Nanobody mutants against a Kushneria glutaredoxin

How does a nanobody hold a surface where acidic side chains sit beside greasy ones? That is the problem posed here by a glutaredoxin from Kushneria, one of a family of small proteins that carry out thiol-disulfide exchange. Acids invite positive charge, the hydrophobic patches between them invite nonpolar side chains, and the neighbouring polar groups need hydrogen-bonding partners. Every structure and every outcome below is computed by a prediction model; no assay has measured any of it.

Target, glutaredoxin: MQDNMDQVVRTPQEQADVDQQCRNLALYEYESCPFCRRVLHEIERLSLNIELRNTREDPTAREELREGGGRTTVPCLRITQETGGAHWMYESADIAAWLRQQFG
Starting nanobody: QVQLVESGGGLVQPGGSLRLSCAASGFTSSTYVEGWFRQDPGKEREFVAALRRFLGTAAYADSVKGRFTISRDNAKNTLYLQMNNPKPEDTAVYYCARKPRFVLRTSAEEWDYWGQGTQVTVSS

A model of the two together, with the target as the first chain:
């Protein structure tokens, strides 16, 4: 089957481990944002089950971004830490590089 | 509160066509993959097609590739499955489904939201 897929393939156990790590991640975005789309393509390529928070369709997502990250610009990756709190990473290039380093 | 409702099932002749619809309501997030599965009596649900919203491509099971087309109408929040040239082996209950993460997975157990199903019967 040729479905134009260039997604990373992992063993089931490796993918389960990655999926568990991704539970701490959320990407704040909206669909028409070109910078967001670059990050979204990388997420799909890396096969990352990351929650998406659409800031144009979901007012709760926009408010979470403002209160937590300090501004409503997208894309922004929220990284929830086991010790509590969250790191809010802006800039699509930084987000894509971080994802590749962690999961690539 | 969240609902997926399929419609458009029925009897179809081999070589004809049928379009299934899935209306979604009650969802507040666009964080999802949406797709279609089908099930024969006594078997597990089988992946048919899904829409990869951000890669811009659809994925299809080999058995339907080239014959079925998945699409959506964003204004109506409705997913479609266009079934062209159906075969008797396409007879099944068809389910639409949503997975709350956007990355495509074809195992039914990874999908969280399901419609009630609509019967498609392709006459022999």
């Amino acid at each position: 089957m040729q479905d134009n897929m260039d997604q990373v393939v992992r063993t089931p156990q490796e993918q389960a481990d990655v999926d568990q790590q991704c539970r701490n991640l959320a990407l704040y975005e909206y669909e028409s944002c070109p910078f967001c789309r670059r990050v979204l393509h990388e997420i799909e390529r890396l096969s990352l089950n990351i929650e998406l928070r659409n800031t144009r369709e979901d007012p709760t997502a926009r408010e979470e971004l403002r209160e937590g990250g300090g501004r409503t610009t997208v894309p922004c990756l929220r990284i929830t830490q086991e010790t509590g709190g969250a790191h809010w990473m802006y800039e699509s290039a930084d987000i894509a590089a971080w994802l590749r380093q962690q999961f690539g | 509160q969240v609902q997926l409702v399929e419609s458009g099932g029925g009897l179809v002749q081999p070589g004809g066509s049928l379009r299934l619809s899935c209306a979604a309501s009650g969802f507040t997030s666009s964080t999802y993959v949406e797709g279609w599965f089908r099930q024969d009596p006594g078997k597990e649900r089988e992946f048919v097609a899904a829409l990869r919203r951000f890669l811009g491509t659809a994925a299809y099971a080999d058995s339907v590739k080239g014959r079925f087309t998945i699409s959506r109408d964003n204004a109506k929040n409705t997913l479609y499955l266009q079934m062209n040239n159906p075969k008797p082996e396409d007879t099944a209950v068809y389910y639409c489904a949503r997975k709350p993460r956007f990355v495509l997975r074809t195992s039914a157990e990874e999908w969280d939201y399901w419609g009630q199903g609509t019967q498609v019967t392709v006459s022999s």

Residues are numbered sequentially along each chain, not by an antibody scheme. The site includes the target's acids D6, D19, E31 and E44, its nonpolar L40, I43 and L52, and its polar Q7, S47 and N49. The nanobody meets it with three binding loops, CDR1, CDR2 and CDR3. Each mutant is built on the template, the best design so far, and replaces it only if it comes out ahead.

What happens with T to P at position 31 in CDR1 and R to D at position 52 in CDR2? In the template, T31 lies against the target's L52, and R52 against its M5.

Result: The pair is predicted to be damaging, and the template stays. The model offers no pose it trusts, so the new contacts are unknown. One possible reason is that D52 brings negative charge to a target surface already rich in acids, but the two mutations are not separated.

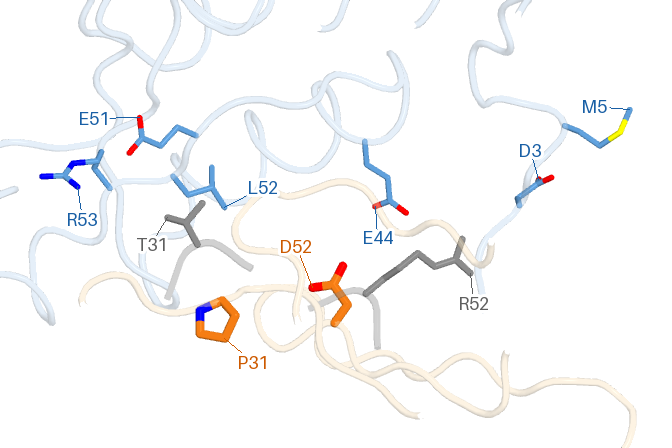
Close-up of T to P at position 31 and R to D at position 52, with old side chains gray, new ones orange, and the target's D3, M5, E44, E51, L52 and R53 blue. Each close-up shows one of several predicted models, with close polar atoms joined by dashes; a bond that most other predictions lack is treated as absent in the text.

What if the same two positions change differently, T to G at position 31 and R to N at position 52? The old contacts are again with the target's L52 and M5.

Result: The mutant is predicted to be tolerated, with binding about the same, and the template stays. Neither new residue keeps a lasting contact. The pose shifts: the backbone of P100 gains a hydrogen bond to the backbone of the target's L52, and E110 gains one to N49, while R105 loses its hydrogen bonds to S47. These exchanges may roughly cancel.

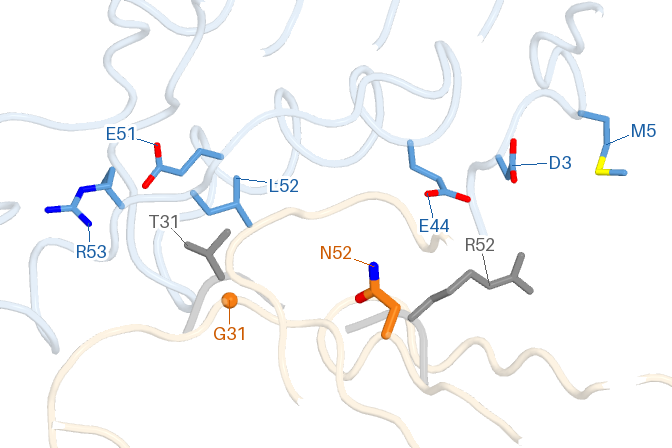
Close-up of T to G at position 31 and R to N at position 52, with the target's D3, M5, E44, E51, L52 and R53.

Next, CDR3: what do F to M at position 102 and V to L at position 103 do? F102 sits against the target's L40, I43, E44 and L52, and V103 against I43, E44, S47 and L48.

Result: This mutant is less likely to bind, by the model, and the template is unchanged. Its pose is too uncertain to read contacts from. Both replacements are still nonpolar, so hydrophobicity alone does not explain the loss; the change in side-chain shape may matter.

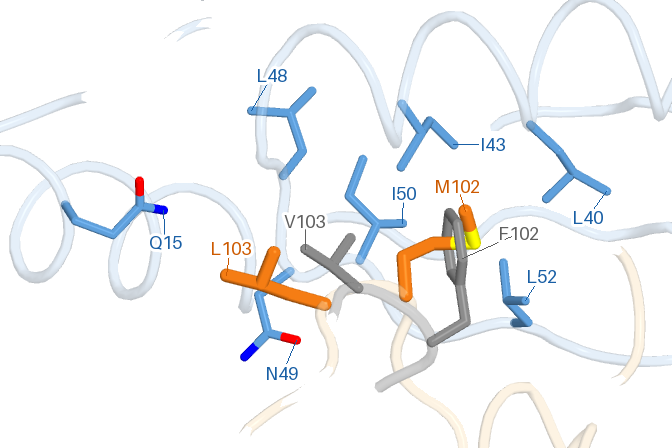
Close-up of F to M at position 102 and V to L at position 103, with the target's Q15, L40, I43, L48, N49, I50 and L52.

What follows from S to L at position 30 in CDR1 with R to M at position 52 in CDR2? The S30 side chain hydrogen-bonds to the target's N54 and E57, and R52 touches M5.

Result: It comes out behind in the prediction, so the template remains. No reliable contacts can be given for L30 or M52. L cannot make the side-chain hydrogen bonds that S makes, and M carries no charge; either change, or both, could contribute.

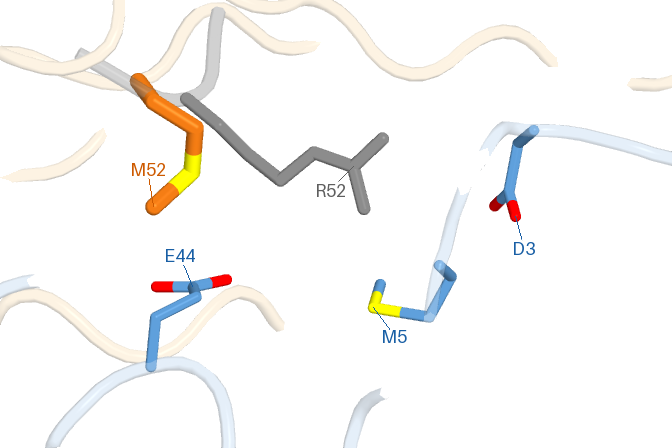
Close-up of R to M at position 52, the mutant laid onto the template's pose, with the target's D3, M5 and E44.

Can CDR2 take R to E at position 52 together with F to I at position 54? R52 still rests on the target's M5, while F54 lies against E31 and L40.

Result: The model predicts worse binding and keeps the template. It is not sure where the new side chains go. Swapping positive for negative charge near target acids is a plausible cause, though losing the aromatic ring at position 54 may share the blame.

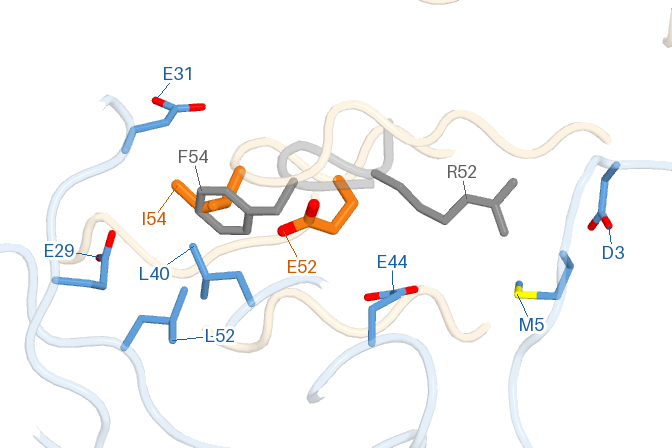
Close-up of R to E at position 52 and F to I at position 54, the mutant laid onto the template's pose, with the target's D3, M5, E29, E31, L40, E44 and L52.

What does a single mutation, R to K at position 101 in CDR3, change? The R101 side chain hydrogen-bonds to the backbone of the target's N49 and also touches N49 and E51.

Result: A predicted gain, and this mutant becomes the template. K101 keeps its contact with N49 but not the hydrogen bond. Elsewhere the pose shifts: R52 gains a hydrogen bond to the target's Q7, and the backbones of R53 and F54 gain hydrogen bonds to E44. Contacts from S30 to E57, R52 to M5 and D62 to M1 disappear. The benefit may therefore come from the resettled CDR2 more than from K101 itself.

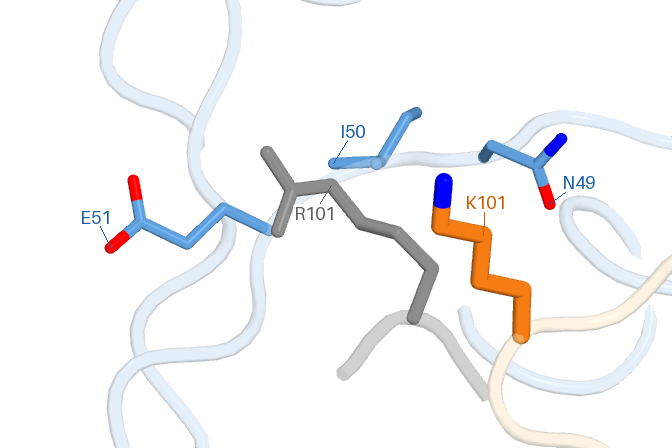
Close-up of R to K at position 101, with the target's N49, I50 and E51.

On this new template, what does R to W at position 53 in CDR2 do? R53 forms a salt bridge with the target's E31, and its backbone hydrogen-bonds to E44.

Result: The mutation is predicted to be strongly damaging, and the template holds. No dependable pose emerges. W is large and uncharged, so it cannot replace the salt bridge to E31, which is the likeliest reason for so large a loss.

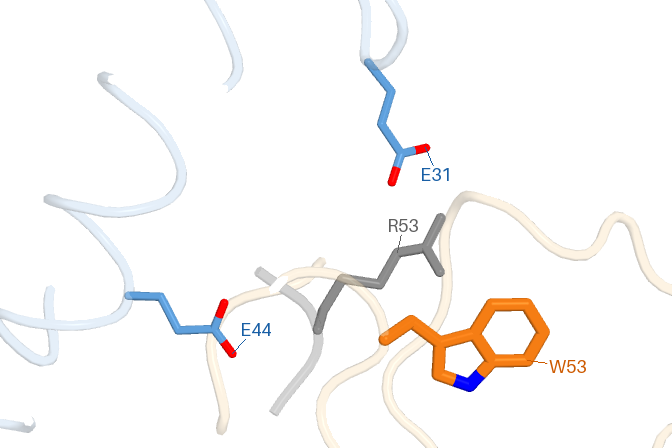
Close-up of R to W at position 53, with the target's E31 and E44.

How does the template respond to A to S at position 58 in CDR2 and L to I at position 104 in CDR3? Both old residues have only slight contact with the target, A58 with Q2 and D3, and L104 with Q7.

Result: The pair is less likely to bind, by the model, so neither mutation is carried forward. The new pose is uncertain, and such slight starting contacts do not explain the result.

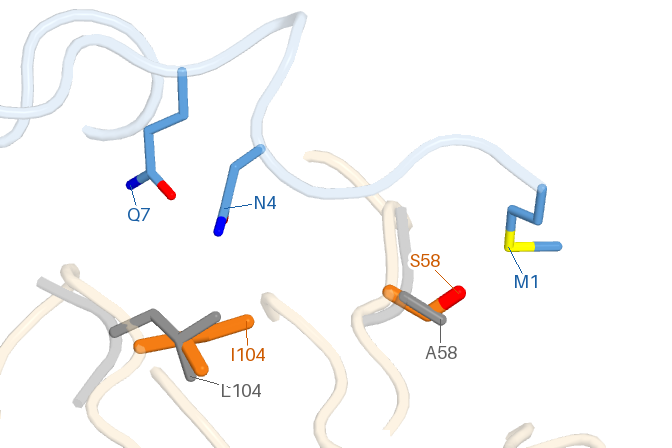
Close-up of A to S at position 58 and L to I at position 104, the mutant laid onto the template's pose, with the target's M1, N4 and Q7.

What about T to Y at position 57, also in CDR2? T57 touches the target's D6 and hydrogen-bonds to it through its side chain.

Result: Y57 is predicted to bind worse, and T57 stays in the template. The modelled pose is not trustworthy enough to list contacts. Y also has a hydroxyl group, so the added bulk of its ring is the more likely difficulty.

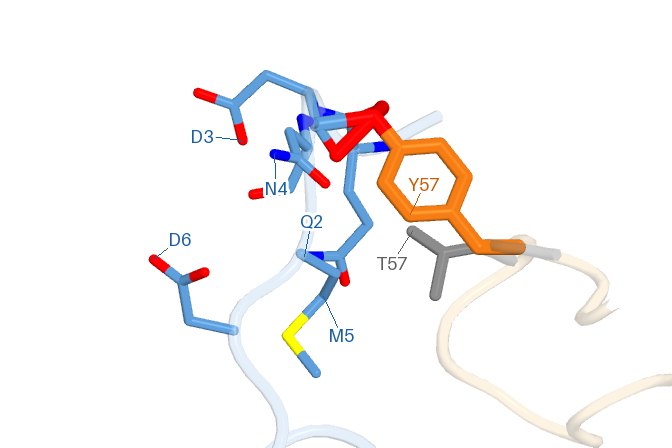
Close-up of T to Y at position 57, with the target's Q2, D3, N4, M5 and D6.

Now two loops change together: what do L to V at position 55 in CDR2 and F to W at position 102 in CDR3 do? L55 touches the target's Q7, H41, E44 and R45, and its backbone hydrogen-bonds to E44. F102 touches L40, I43, E44 and L52, with backbone hydrogen bonds to Q7 and N49.

Result: The prediction falls far behind the template, which stays. The model cannot settle on a pose. V is smaller than L, and W is larger than F, so a poorer fit is plausible, but the mutant does not show which position matters more.

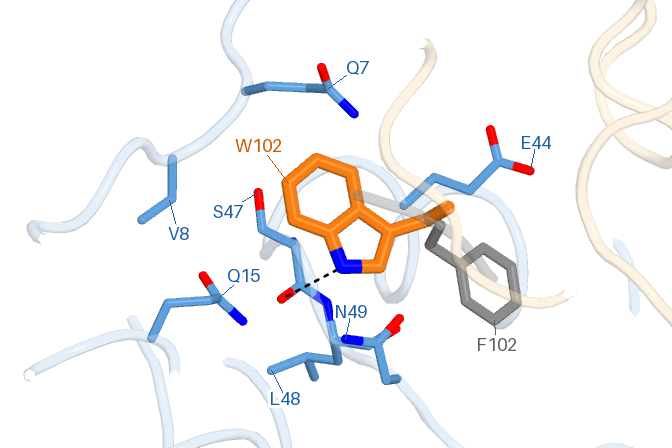
Close-up of F to W at position 102, with the target's Q7, V8, Q15, E44, S47, L48 and N49.

And if L to V at position 55 is paired with F to I at position 102 instead? The template is the same, so the old contacts are those just described.

Result: Again a large predicted loss, and again no change of template. The contacts of V55 and I102 remain unresolved. I is nonpolar but lacks an aromatic ring, which may cost contact at position 102; the shared L to V mutation could equally be responsible.

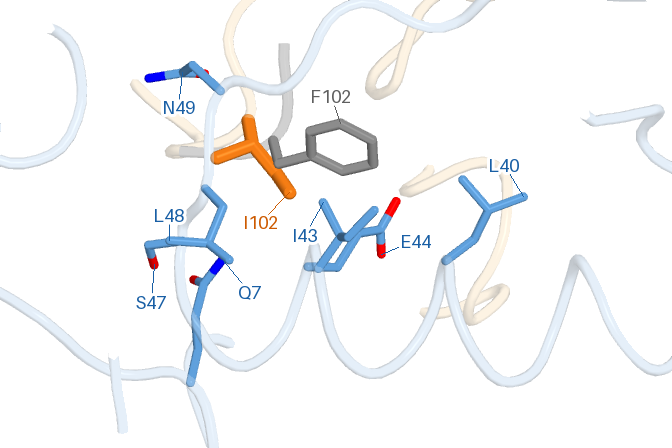
Close-up of F to I at position 102, with the target's Q7, L40, I43, E44, S47, L48 and N49.

Further along CDR3, what do V to Q at position 103 and R to P at position 105 do? V103 now lies against the target's Q15 and S47, and R105 only grazes Q15.

Result: The pair is predicted to be advantageous and becomes the template. Q103 hydrogen-bonds to the target's N49, while P105 makes no lasting contact. The pose shifts, with S30 gaining a side-chain hydrogen bond to the backbone of L52 and Y32 reaching I43; F102 loses its contacts with I43 and E44. A polar side chain suits the polar surroundings of position 103, though the gain belongs to the pair.

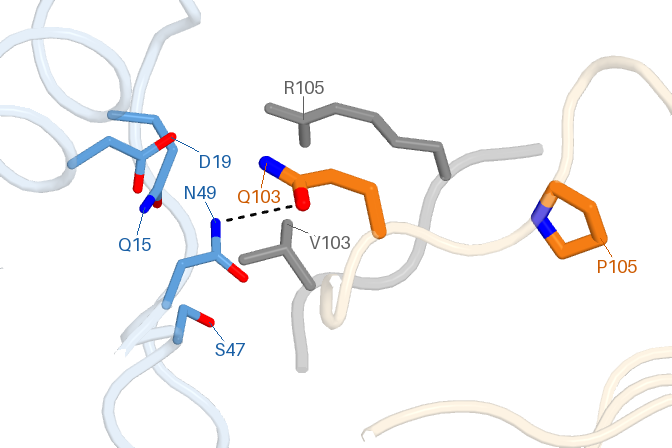
Close-up of V to Q at position 103 and R to P at position 105, with the target's Q15, D19, S47 and N49.

On the updated template, what happens with R to W at position 53 and F to L at position 102? R53 keeps its salt bridge with the target's E31. F102 now touches Q15, S47 and N49, and its backbone hydrogen-bonds to N49.

Result: This mutant is predicted to bind far worse, and the template stands. No confident contacts replace the old ones. Losing the positive charge opposite E31 is a likely contributor; how much L102 adds cannot be told.

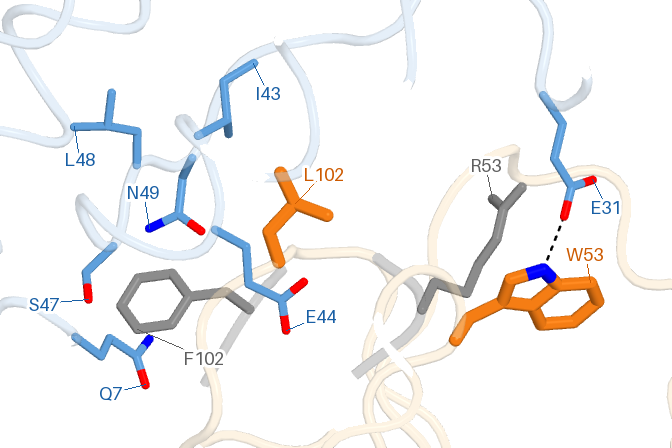
Close-up of R to W at position 53 and F to L at position 102, with the target's Q7, E31, I43, E44, S47, L48 and N49.

Can mutations at residues without lasting target contacts matter? Here they are V to T at position 33 in CDR1 and A to V at position 59 in CDR2.

Result: The mutant comes out ahead in the prediction and is the new template. T33 still makes no lasting contact, but V59 now touches the target's D3. As the pose shifts, T31 gains a side-chain hydrogen bond to the backbone of I50, and the backbone of R53 regains one to E44, while Y32 leaves I43 and E44. V's larger side chain may explain the new touch on D3, but not necessarily the whole gain.

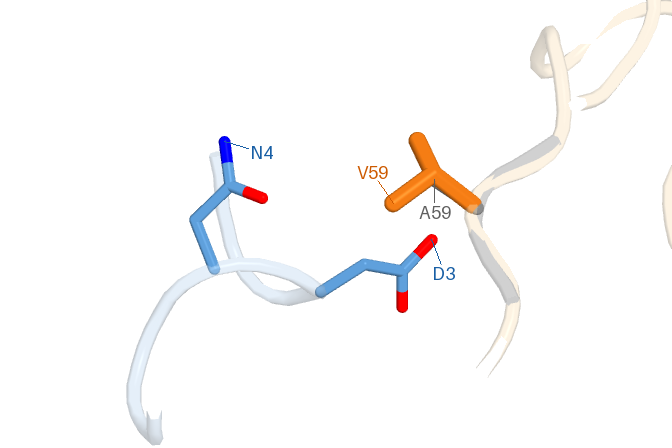
Close-up of A to V at position 59, the old binder laid onto the new pose, with the target's D3 and N4.

Position 52 returns alone: what does R to K do there? On this template R52 touches the target's N4 and Q7 and hydrogen-bonds to Q7.

Result: K52 is more likely to bind, by the model, and joins the template. It hydrogen-bonds to the target's N4 and forms a salt bridge with D6. Around it, T31 gains contact with L52, F54 with H41 and L55 with D6, while T31 loses its hydrogen bond to I50. The likely reason is that the positive charge at position 52 now pairs with an acid.

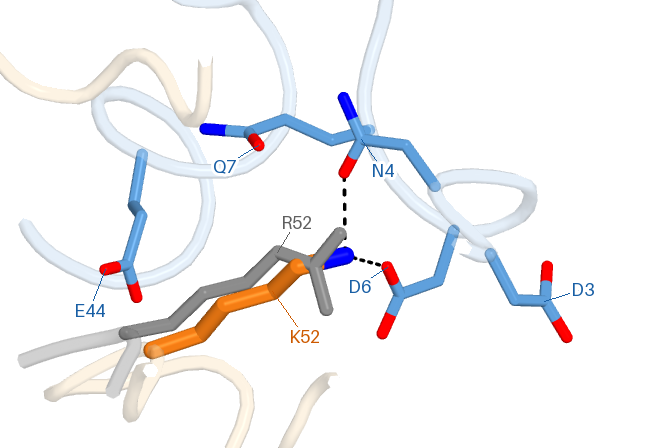
Close-up of R to K at position 52, with the target's D3, N4, D6, Q7 and E44.

What do F to A at position 54 in CDR2 and T to L at position 106 in CDR3 do? F54 touches the target's E31, R37, L40 and H41, and its backbone hydrogen-bonds to E44. T106 has no lasting target contact.

Result: A large predicted loss leaves the template as it was. The model gives no firm pose for the mutant. A54 removes the whole aromatic ring and most of its contact surface, a probable cause, although L106 was not tested separately.

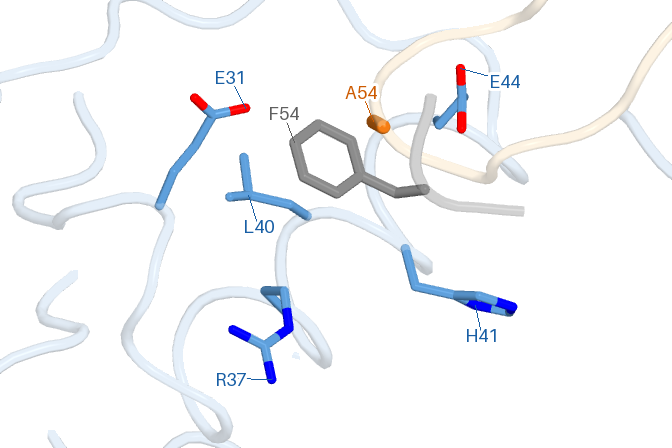
Close-up of F to A at position 54, the mutant laid onto the template's pose, with the target's E31, R37, L40, H41 and E44.

Which design is best overall? It is the last template, carrying K52 and V59 in CDR2, T33 in CDR1, and K101, Q103 and P105 in CDR3. It is predicted to bind far better than the starting nanobody, and its modelled interface is confident.

Final nanobody: QVQLVESGGGLVQPGGSLRLSCAASGFTSSTYTEGWFRQDPGKEREFVAALKRFLGTAVYADSVKGRFTISRDNAKNTLYLQMNNPKPEDTAVYYCARKPKFQLPTSAEEWDYWGQGTQVTVSS

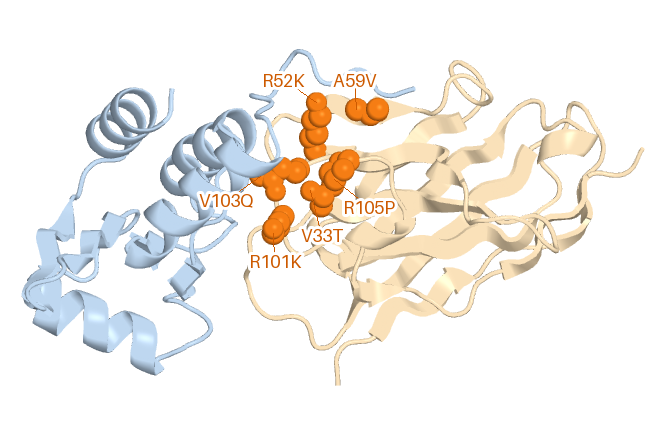
The whole final complex, with the target pale blue, the binder pale orange, and the side chains that differ from the start shown as orange spheres.

What does this target want from a binder? The predictions favor positive charge facing its acids. In the final model K52 pairs with D6, R53 with E31 and K101 with D19. At position 52, K alone improves on R, N is tolerated beside a T31 mutation, and D, E and M appear only in losing pairs. At position 53, W is strongly disfavored even by itself, so R is the side chain to keep.

Between the charges, the predictions favor keeping F54 against L40 and H41, L55 beside H41 and E44, and F102 against I43 and E44. Replacements at these three positions all lose, but always in company, so their individual costs remain uncertain. At position 57 a small T that hydrogen-bonds to D6 is preferred to Y. Position 103 seems to suit a polar Q that can hydrogen-bond to N49 and S47, though Q was tested only alongside P105. What to avoid, on this evidence, is negative charge at position 52, bulk at positions 53 and 57, and trimming the aromatic ring at position 54. All of this is advice from a model, and whether the final nanobody really binds is unknown.